# Mutating an antibody Fv against a Methanobrevibacter redox-active disulfide protein

The Fv covered the face of this Methanobrevibacter redox-active disulfide protein that carries its Cys-Pro-His-Cys motif, along with a neighboring hydrophobic patch. Every structure and binding outcome here was a prediction, with no experimental measurement behind it.

Target sequence: MVYKVEVFTSPTCPHCPGAVRLVEKAKEELGDALDVTIYNTAEAEAMEIARKYHIMYVPTIIIDGEIKFQGAPSYDELMAELK

Starting Fv: VH: QVQLPESGPRLVKPSETLSLTCSVSGESITAGGNYWTWIRQHPGKGLEWIGNIYGKGTADYSPSLKTRLTISIDTSKNQFYLRLNSATAADTAVYYCAREIYDFLSPPKPHQGIDVWGQGTTVTVSS VL: DIVMTQSPLSLPVTPGEPASISCRSSQSLLNEYGINFLDWYLQKPGQSPQLLIYLASNRASGVPDRFSGSGSGTYFTLKISRVEAEDVGVYYCMQLYTDPMTFGQGTKVEIK

Backbone model:
């Protein structure tokens, strides 16, 4: 049972490092149950993916192909979506 | 035009809870990318960020206040709130609510920073 | 917490002359993409603060071009090329590199 977690960030986003740290903490706790990918819209490929998901704001956390958070959640809120 | 009037009691007794309301008009409080923010200004001192709440109820708090602080949201009233327990004289300040926004797709220019502020409300903690 | 230190704390000015305010941070505000997470705010007398400069050098909407920001890493400067009477107030720098966001002490600009 593996959750696919995608985090979208941008170079100018002050709350994005915090969201990345929360997801990395979740990865440390849950191990191989999470497949984590971090996208930065400074890269053209990441921007294209963001547009396909209709992402307007960062940070955005997608779990199993669905937008779950627009903004940085609390750790408890993130973990609730992962079990 | 987004407007953020603050309201609540102007005098709070020591050890009581300081409670403030920010009423958001001109946009939905659940609009994506908005962090609804409390900032205070102490007499003769500068500005202090207290914390914020993202429109789904995710709150982040200043570490110095975290143990006494609750920020919450009521989407049906388009309001967000500050509760600061166990008030002391050190909590005397002007309290501002504000909009903190960060996006990457804004058409002519990205929105960035704390760009809308309320008018501020003075809260005095005194016997 | 990142400590923000402004200089000077009081700045008397004559209209028409330039003004300069500096801000130092206790650690670098520069990220891996070359973005400096430093904003400037102006609080005019009797008013709420207003965003003046974001990310070190970008003027916020409606801010006159006599205001400019510069600097990188740990040292930042706000300049007013020709001070006008309406520019009086307290100027604050703020870092948003890491939580909690923290402000400088403020620089009071006033007509001498």
């Amino acid at each position: 049972m593996v959750y696919k977690v995608e985090v979208f960030t941008s170079p100018t986003c002050p709350h994005c490092p915090g969201a990345v740290r929360l997801v990395e903490k979740a990865k440390e706790e849950l191990g191989d149950a999470l497949d984590v990918t971090i996208y930065n819209t400074a890269e053209a490929e990441a921007m294209e993916i963001a547009r396909k998901y209709h992402i307007m704001y960062v940070p955005t956390i997608i779990i199993d192909g669905e937008i779950k958070f627009q903004g940085a959640p609390s750790y408890d809120e993130l973990m609730a979506e992962l079990k | 035009q987004v407007q953020l009037p603050e309201s609540g009691p102007r005098l709070v007794k020591p050890s009581e809870t300081l409670s403030l309301t920010c009423s958001v008009s001109g946009e939905s409080i659940t609009a994506g990318g908005n962090y609804w923010t409390w900032i205070r200004q102490h007499p003769g001192k500068g500005l202090e960020w207290i914390g914020n709440i993202y429109g789904k109820g995710t709150a982040d708090y200043s570490p110095s206040l975290k143990t006494r602080l609750t920020i919450s949201i009521d989407t049906s009233k388009n309001q967000f709130y500050l509760r600061l327990n166990s008030a002391t004289a050190a909590d005397t300040a002007v309290y501002y609510c504000a909009r903190e926004i960060y996006d990457f797709l804004s058409p002519p220019k990205p929105h960035q920073g704390i760009d809308v502020w309320g008018q501020g409300t003075t809260v005095t903690v005194s016997s | 917490d990142i400590v923000m230190t402004q200089s000077p704390l009081s700045l008397p000015v004559t209209p028409g002359e330039p003004a300069s305010i500096s801000c130092r941070s206790s650690q670098s505000l520069l990220n891996e993409y070359g973005i400096n997470f430093l904003d400037w705010y102006l609080q005019k007398p009797g008013q709420s603060p207003q965003l003046l400069i974001y990310l070190a050098s970008n003027r916020a909407s409606g801010v006159p071009d006599r205001f400019s920001g510069s600097g990188s890493g740990t040292y930042f400067t706000l300049k007013i090329s020709r001070v006008e009477a309406e520019d009086v107030g307290v100027y604050y720098c703020m870092q948003l590199y890491t939580d909690p966001m923290t402000f400088g002490q403020g620089t009071k600009v006033e007509i001498k």

Numbering is sequential along each chain. Binder residues carry VH or VL, and unprefixed residues belong to the target.

At the start, VL lay over Pro11, Thr12 and Pro14, while VH Glu100 hydrogen-bonded to His15. VH Phe104 sat against Thr41, Met47 and Ile55 through Val58, and CDR-H2 reached Gln70, Gly71 and Pro73. Each mutant was built on, and compared with, the best design so far, called the baseline.

## 1. VH Y54F and VL M101F

VH Y54F with VL M101F ranked better and became the baseline. In CDR-H2, losing the hydroxyl removed a hydrogen bond to the Gln70 backbone, but the ring stayed against Gln70 and Gly71 and added Tyr57. In CDR-L3, VL Phe101 packed against Pro14 and His15, where methionine had only grazed His15. Better ring packing plausibly helped, though neither mutation was tested alone.

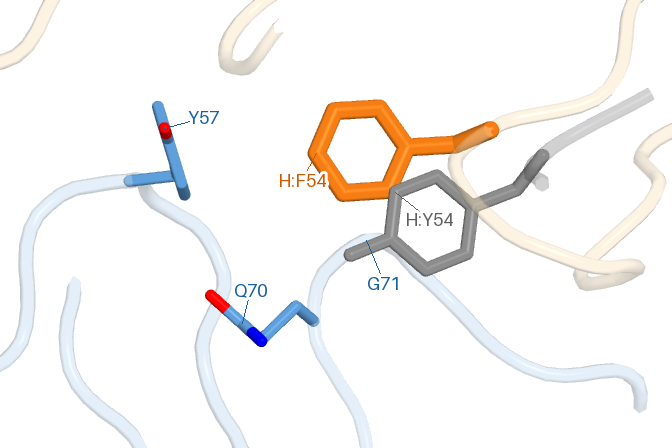
VH Y54F is shown with the old side chain gray, the new one orange, and target Tyr57, Gln70 and Gly71 blue. Throughout, dashed lines are the polar contacts of just the one model drawn; the description keeps to bonds found in a majority of the models.

## 2. VH Y35N and VL D99E

Predicted binding improved with VH Y35N and VL D99E, and both were carried forward. VH Asn35 in CDR-H1 hydrogen-bonded to His15, where tyrosine had packed. VH Phe54 now reached His15 too, and the VH Thr30 and VH Ala31 backbones bonded to Tyr57, although CDR-L1 lost some packing at Pro11 and Ala42. VL Glu99 remained peripheral, near His15 and Arg21. The smaller asparagine may have let VH settle closer, but its effect was not isolated.

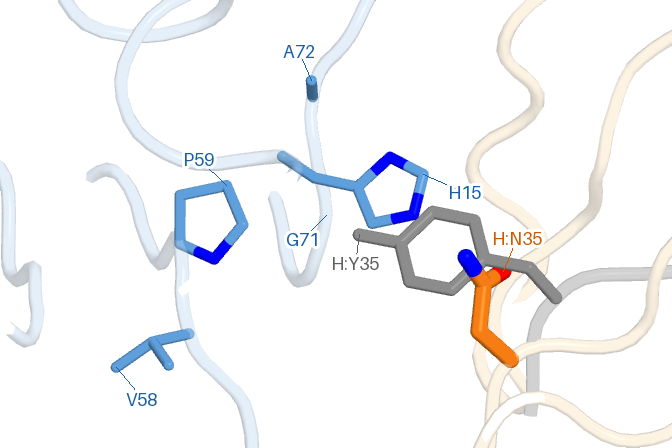
VH Y35N is shown near target His15, Val58, Pro59, Gly71 and Ala72.

## 3. VH F54N and VH G55L

VH F54N with VH G55L scored far below the baseline and was dropped. No reliable pose emerged, so the new contacts were unknown. Previously, the ring had contacted His15, Tyr57, Gln70 and Gly71, and the glycine backbone had bonded to Tyr57. Small, polar asparagine probably could not replace that ring, and leucine may have strained CDR-H2.

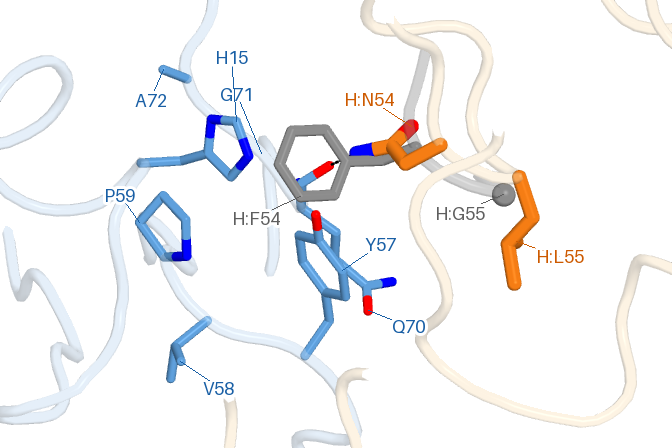
VH F54N and VH G55L appear with target residues including His15, Tyr57 and Gln70.

## 4. VH F54M

The calculation strongly disfavored VH F54M. Methionine kept Tyr57, Gln70 and Gly71 but lost His15. In CDR-H3, VH Tyr102 also gave up Ser10 and Thr12 for a bond to the Val58 backbone. This single mutation suggested that the site needed the shape of a flat ring as well as hydrophobicity.

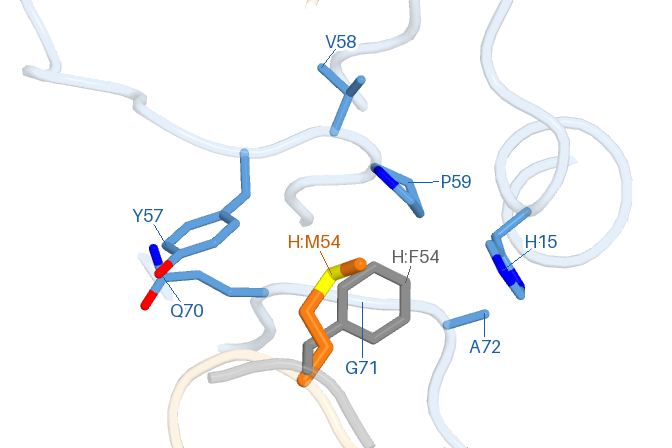
VH F54M is drawn beside target His15, Tyr57, Gln70 and their neighbors.

## 5. VH A59I and VH E100H

Predicted affinity decreased sharply with VH A59I and VH E100H. VH Glu100 had hydrogen-bonded to and packed against His15, whereas histidine only brushed Pro14 and His15. VH Asp60 picked up a bond to His15 instead. Since VH position 59 scarcely met Ala72 either way, losing a well-placed carboxylate was the likelier cause.

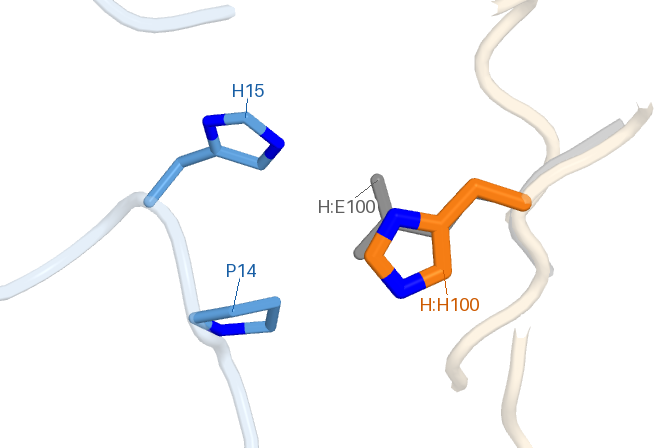
VH E100H is shown with target Pro14 and His15.

## 6. VH G32L

VH G32L left predicted binding essentially unchanged and was not kept. Leucine in CDR-H1 rested against Met56, which glycine had only skimmed, while VL Phe101 lost Pro14. The gain and loss may have offset each other.

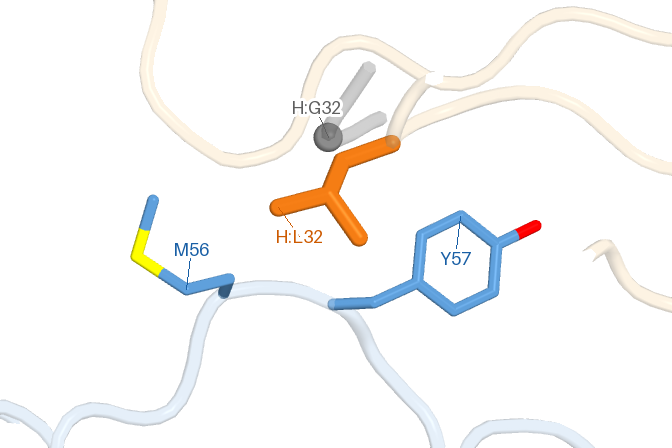
VH G32L appears beside target Met56 and Tyr57.

## 7. VH T30F and VL T98S

VH T30F with VL T98S ranked about level, so the baseline stood. VH position 30 bonded to Tyr57 through its backbone before and after, which probably explained its tolerance. A neighboring backbone bond to Tyr57 passed from VH Ala31 to VH Gly32. VL Ser98 lost threonine's hydrogen bond to Arg21 without evident net cost.

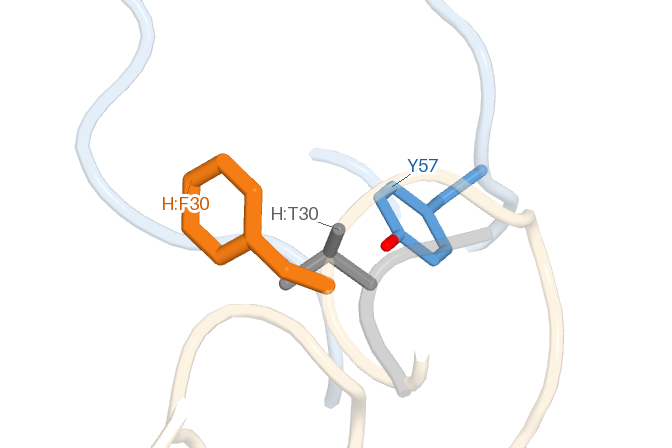
VH T30F is shown with target Tyr57.

## 8. VH G33P and VH L105F

The calculation neither favored nor disfavored VH G33P with VH L105F, and neither was retained. Proline, like glycine, only skirted Met56 and Tyr57. The larger VH Phe105 in CDR-H3 turned a glancing contact with Met56 into full packing, but covering that methionine again brought no apparent benefit.

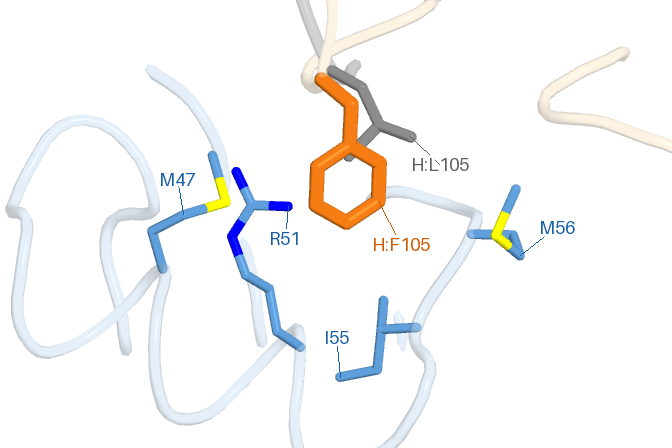
VH L105F is drawn with target Met47, Arg51, Ile55 and Met56.

## 9. VH F54Y and VL N31I

VH F54Y with VL N31I ranked far worse. The complex could not be modelled with confidence. Isoleucine lacked the amide with which VL Asn31 had bonded to the Pro11 backbone, and tyrosine returned a hydroxyl to the ring lying against His15 and Tyr57. Either could have hurt, although the starting design had accommodated that tyrosine.

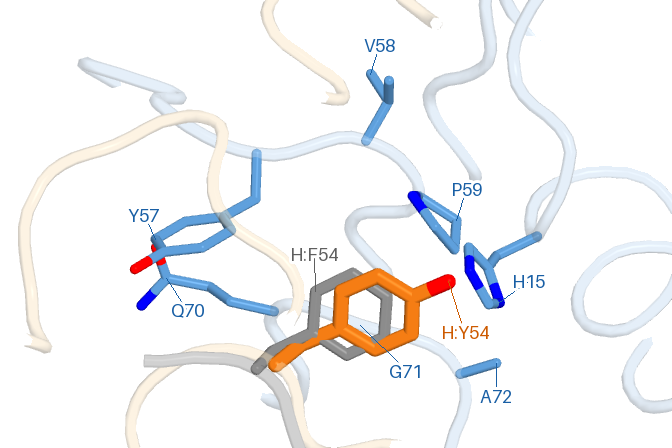
VH F54Y is laid onto the earlier design's pose, near target His15, Tyr57 and Gln70.

## 10. VH N35Y and VH G55P

VH N35Y and VH G55P reduced predicted binding. Tyrosine traded the His15 hydrogen bond for packing, VH Phe54 lost His15, and the CDR-H1 backbone bonds to Tyr57 disappeared, reversing the contact gains of mutant 2. Proline, which has no backbone NH, also lost glycine's bond to Tyr57. Both mutations may have contributed.

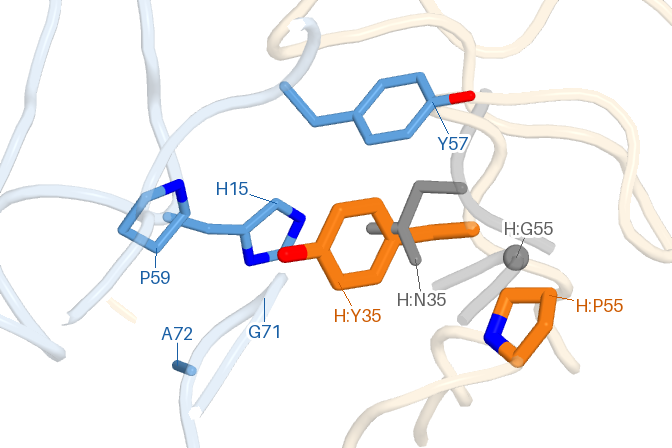
VH N35Y and VH G55P appear with target His15, Tyr57, Pro59, Gly71 and Ala72.

## 11. VL F37I and VL L96I

The mutant carrying VL F37I and VL L96I scored below the baseline. In CDR-L1, VL Ile37 kept Thr12 but lost the ring's reach to Pro14. In CDR-L3, VL Ile96 still met Pro14, as leucine had. Beta-branched side chains may have fitted less well here, but the two effects could not be separated.

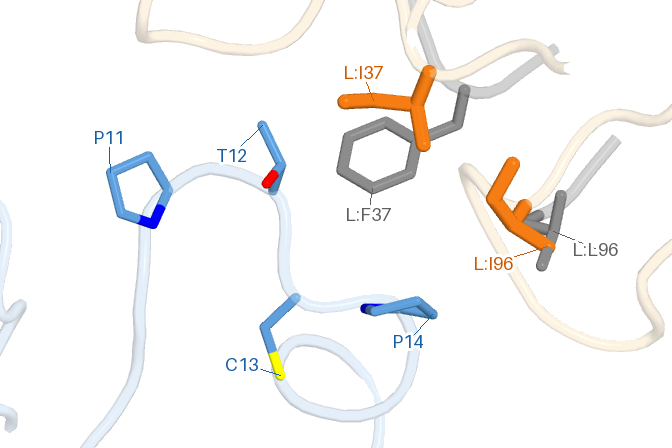
VL F37I and VL L96I are shown along target Pro11 through Pro14.

## 12. VH K109W

Predicted affinity increased with VH K109W, making this the new baseline. The CDR-H3 lysine had made no stable contact, whereas tryptophan lay across Ser10, Pro11, Thr41 and Ala42. Its broad indole probably suited this patch of small side chains. VH Tyr102 also gained a bond to Ser10 and VH Phe104 reached Ala50, while VH Gln112 lost a bond to Thr12 and VL Phe101 lost Pro14.

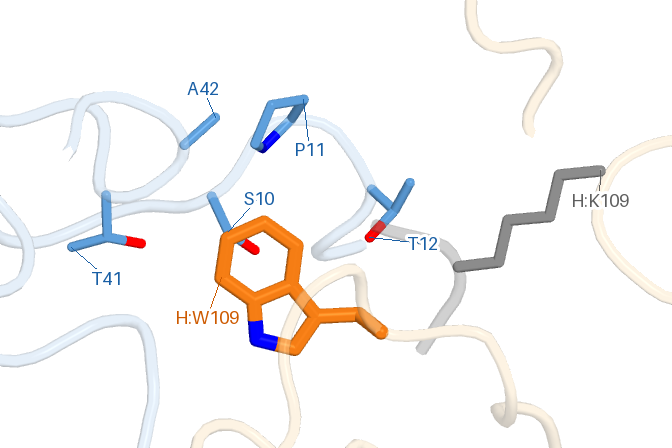
VH K109W is drawn with target Ser10, Pro11, Thr12, Thr41 and Ala42.

## 13. VH G33F and VH P110A

VH G33F with VH P110A was disfavored by the calculation. VH Phe33 packed against Met56, which glycine had hardly reached. VH Ala110 contacted Cys13 and bonded to Thr12 through its own backbone, where proline had made no lasting contact. Losses elsewhere may have outweighed these gains: VH Thr58 left Gly71, VH Phe104 left Ala50, and VH Trp109 left Ser10.

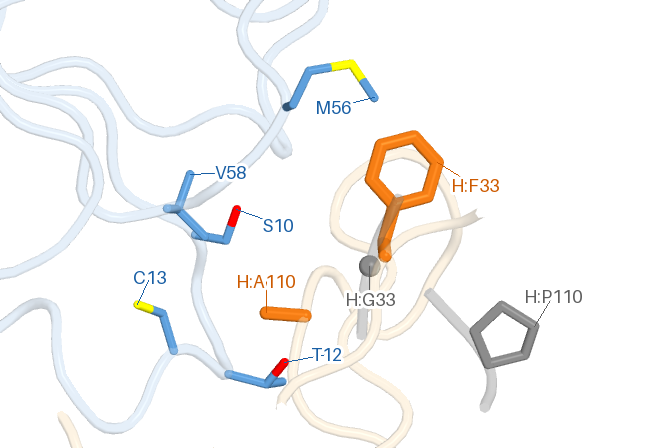
VH P110A and VH G33F appear near target Thr12, Cys13 and Met56, with the old binder laid onto the new pose.

## 14. VH G33S and VH Q112Y

Predicted binding was greatly reduced by VH G33S with VH Q112Y. Serine stayed as marginal as glycine. In CDR-H3, tyrosine replaced glutamine's hydrogen bond to the Thr12 backbone with packing against Pro14. VH Phe104 lost Ala50 and VH Trp109 lost Thr41, despite gains elsewhere at Tyr57 and Pro14. The bulky ring may have displaced the loop.

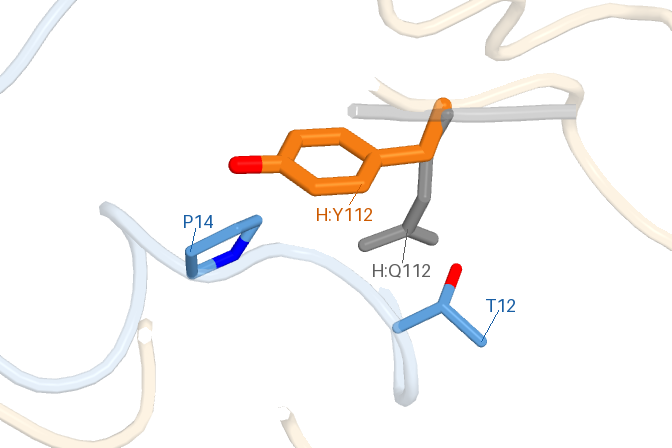
VH Q112Y is shown with target Thr12 and Pro14.

## 15. VH P110A

On its own, VH P110A scored far below the baseline. Alanine again added contact with Cys13, but VH Tyr102 lost its Ser10 bond and VH Trp109 lost Thr41. Because proline had made no stable contact, its likely role was to hold CDR-H3 in shape. The contacts did not clearly explain the milder drop in mutant 13.

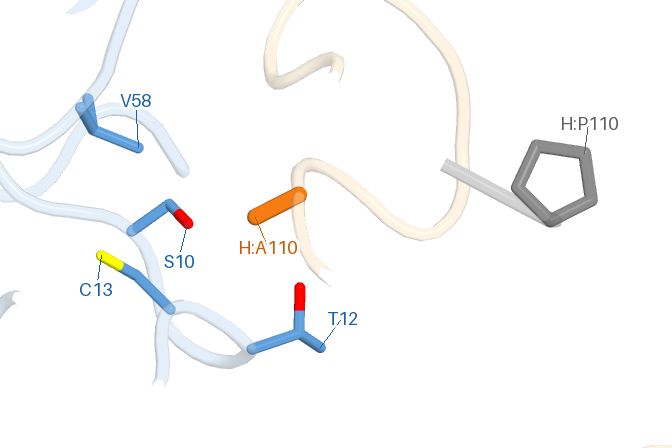
VH P110A appears near target Ser10, Thr12, Cys13 and Val58, with the old binder laid onto the new pose.

## 16. VH T30Q and VL F37L

VH T30Q with VL F37L scored about the same as the baseline and was not adopted. Leucine kept Thr12 but lost Cys13 and Pro14, and CDR-H3 lost contacts with Ser10 and Ala50. New hydrogen bonds may have compensated: the VH Gln30 and VH Gly33 backbones engaged Tyr57 and Met56, respectively, and VH Tyr102 engaged the Thr12 and Cys13 backbones.

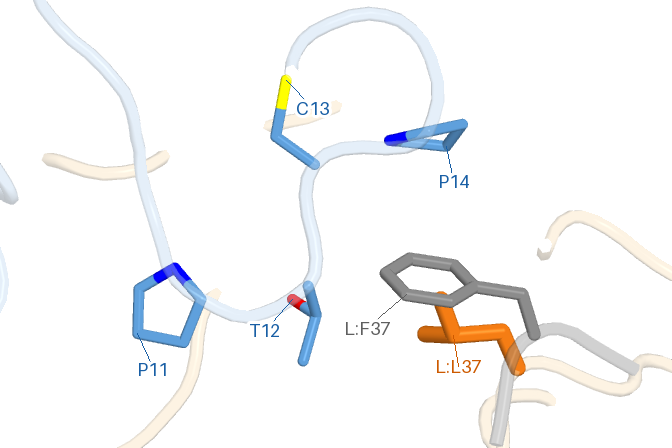
VL F37L is drawn along target Pro11 through Pro14.

## The final design and what the target wants

Mutant 12 was the best overall, carrying VH Y35N, Y54F and K109W with VL D99E and M101F. It ranked far better than the start, and its interface was predicted with confidence.

Final Fv: VH: QVQLPESGPRLVKPSETLSLTCSVSGESITAGGNNWTWIRQHPGKGLEWIGNIFGKGTADYSPSLKTRLTISIDTSKNQFYLRLNSATAADTAVYYCAREIYDFLSPPWPHQGIDVWGQGTTVTVSS VL: DIVMTQSPLSLPVTPGEPASISCRSSQSLLNEYGINFLDWYLQKPGQSPQLLIYLASNRASGVPDRFSGSGSGTYFTLKISRVEAEDVGVYYCMQLYTEPFTFGQGTKVEIK

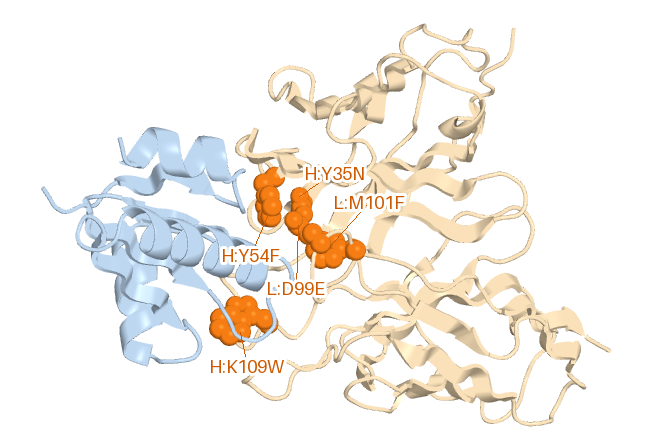
The final complex shows the target in pale blue and the binder in pale orange, with mutated side chains as orange spheres.

The predictions favored aromatic rings at specific sites: VH Phe54 against His15 and Tyr57, and VH Trp109 over Ser10, Pro11, Thr41 and Ala42. VH Phe104 on the hydrophobic patch and VH Tyr102 beside the cysteine motif also made broad contacts, though neither was varied. Around His15, the favored arrangement combined hydrogen-bonding side chains at VH Asn35 and VH Glu100 with packing from VL Phe101. The amides of VL Asn31 and VH Gln112 held the Pro11 and Thr12 backbones. Support for these last five positions came only from double mutants.

The calculations disfavored removing the ring at VH position 54 or replacing VH Pro110 with alanine, as well as the mutants that replaced those polar partners. Extra hydrophobic bulk against Met56 brought no predicted gain over the baseline.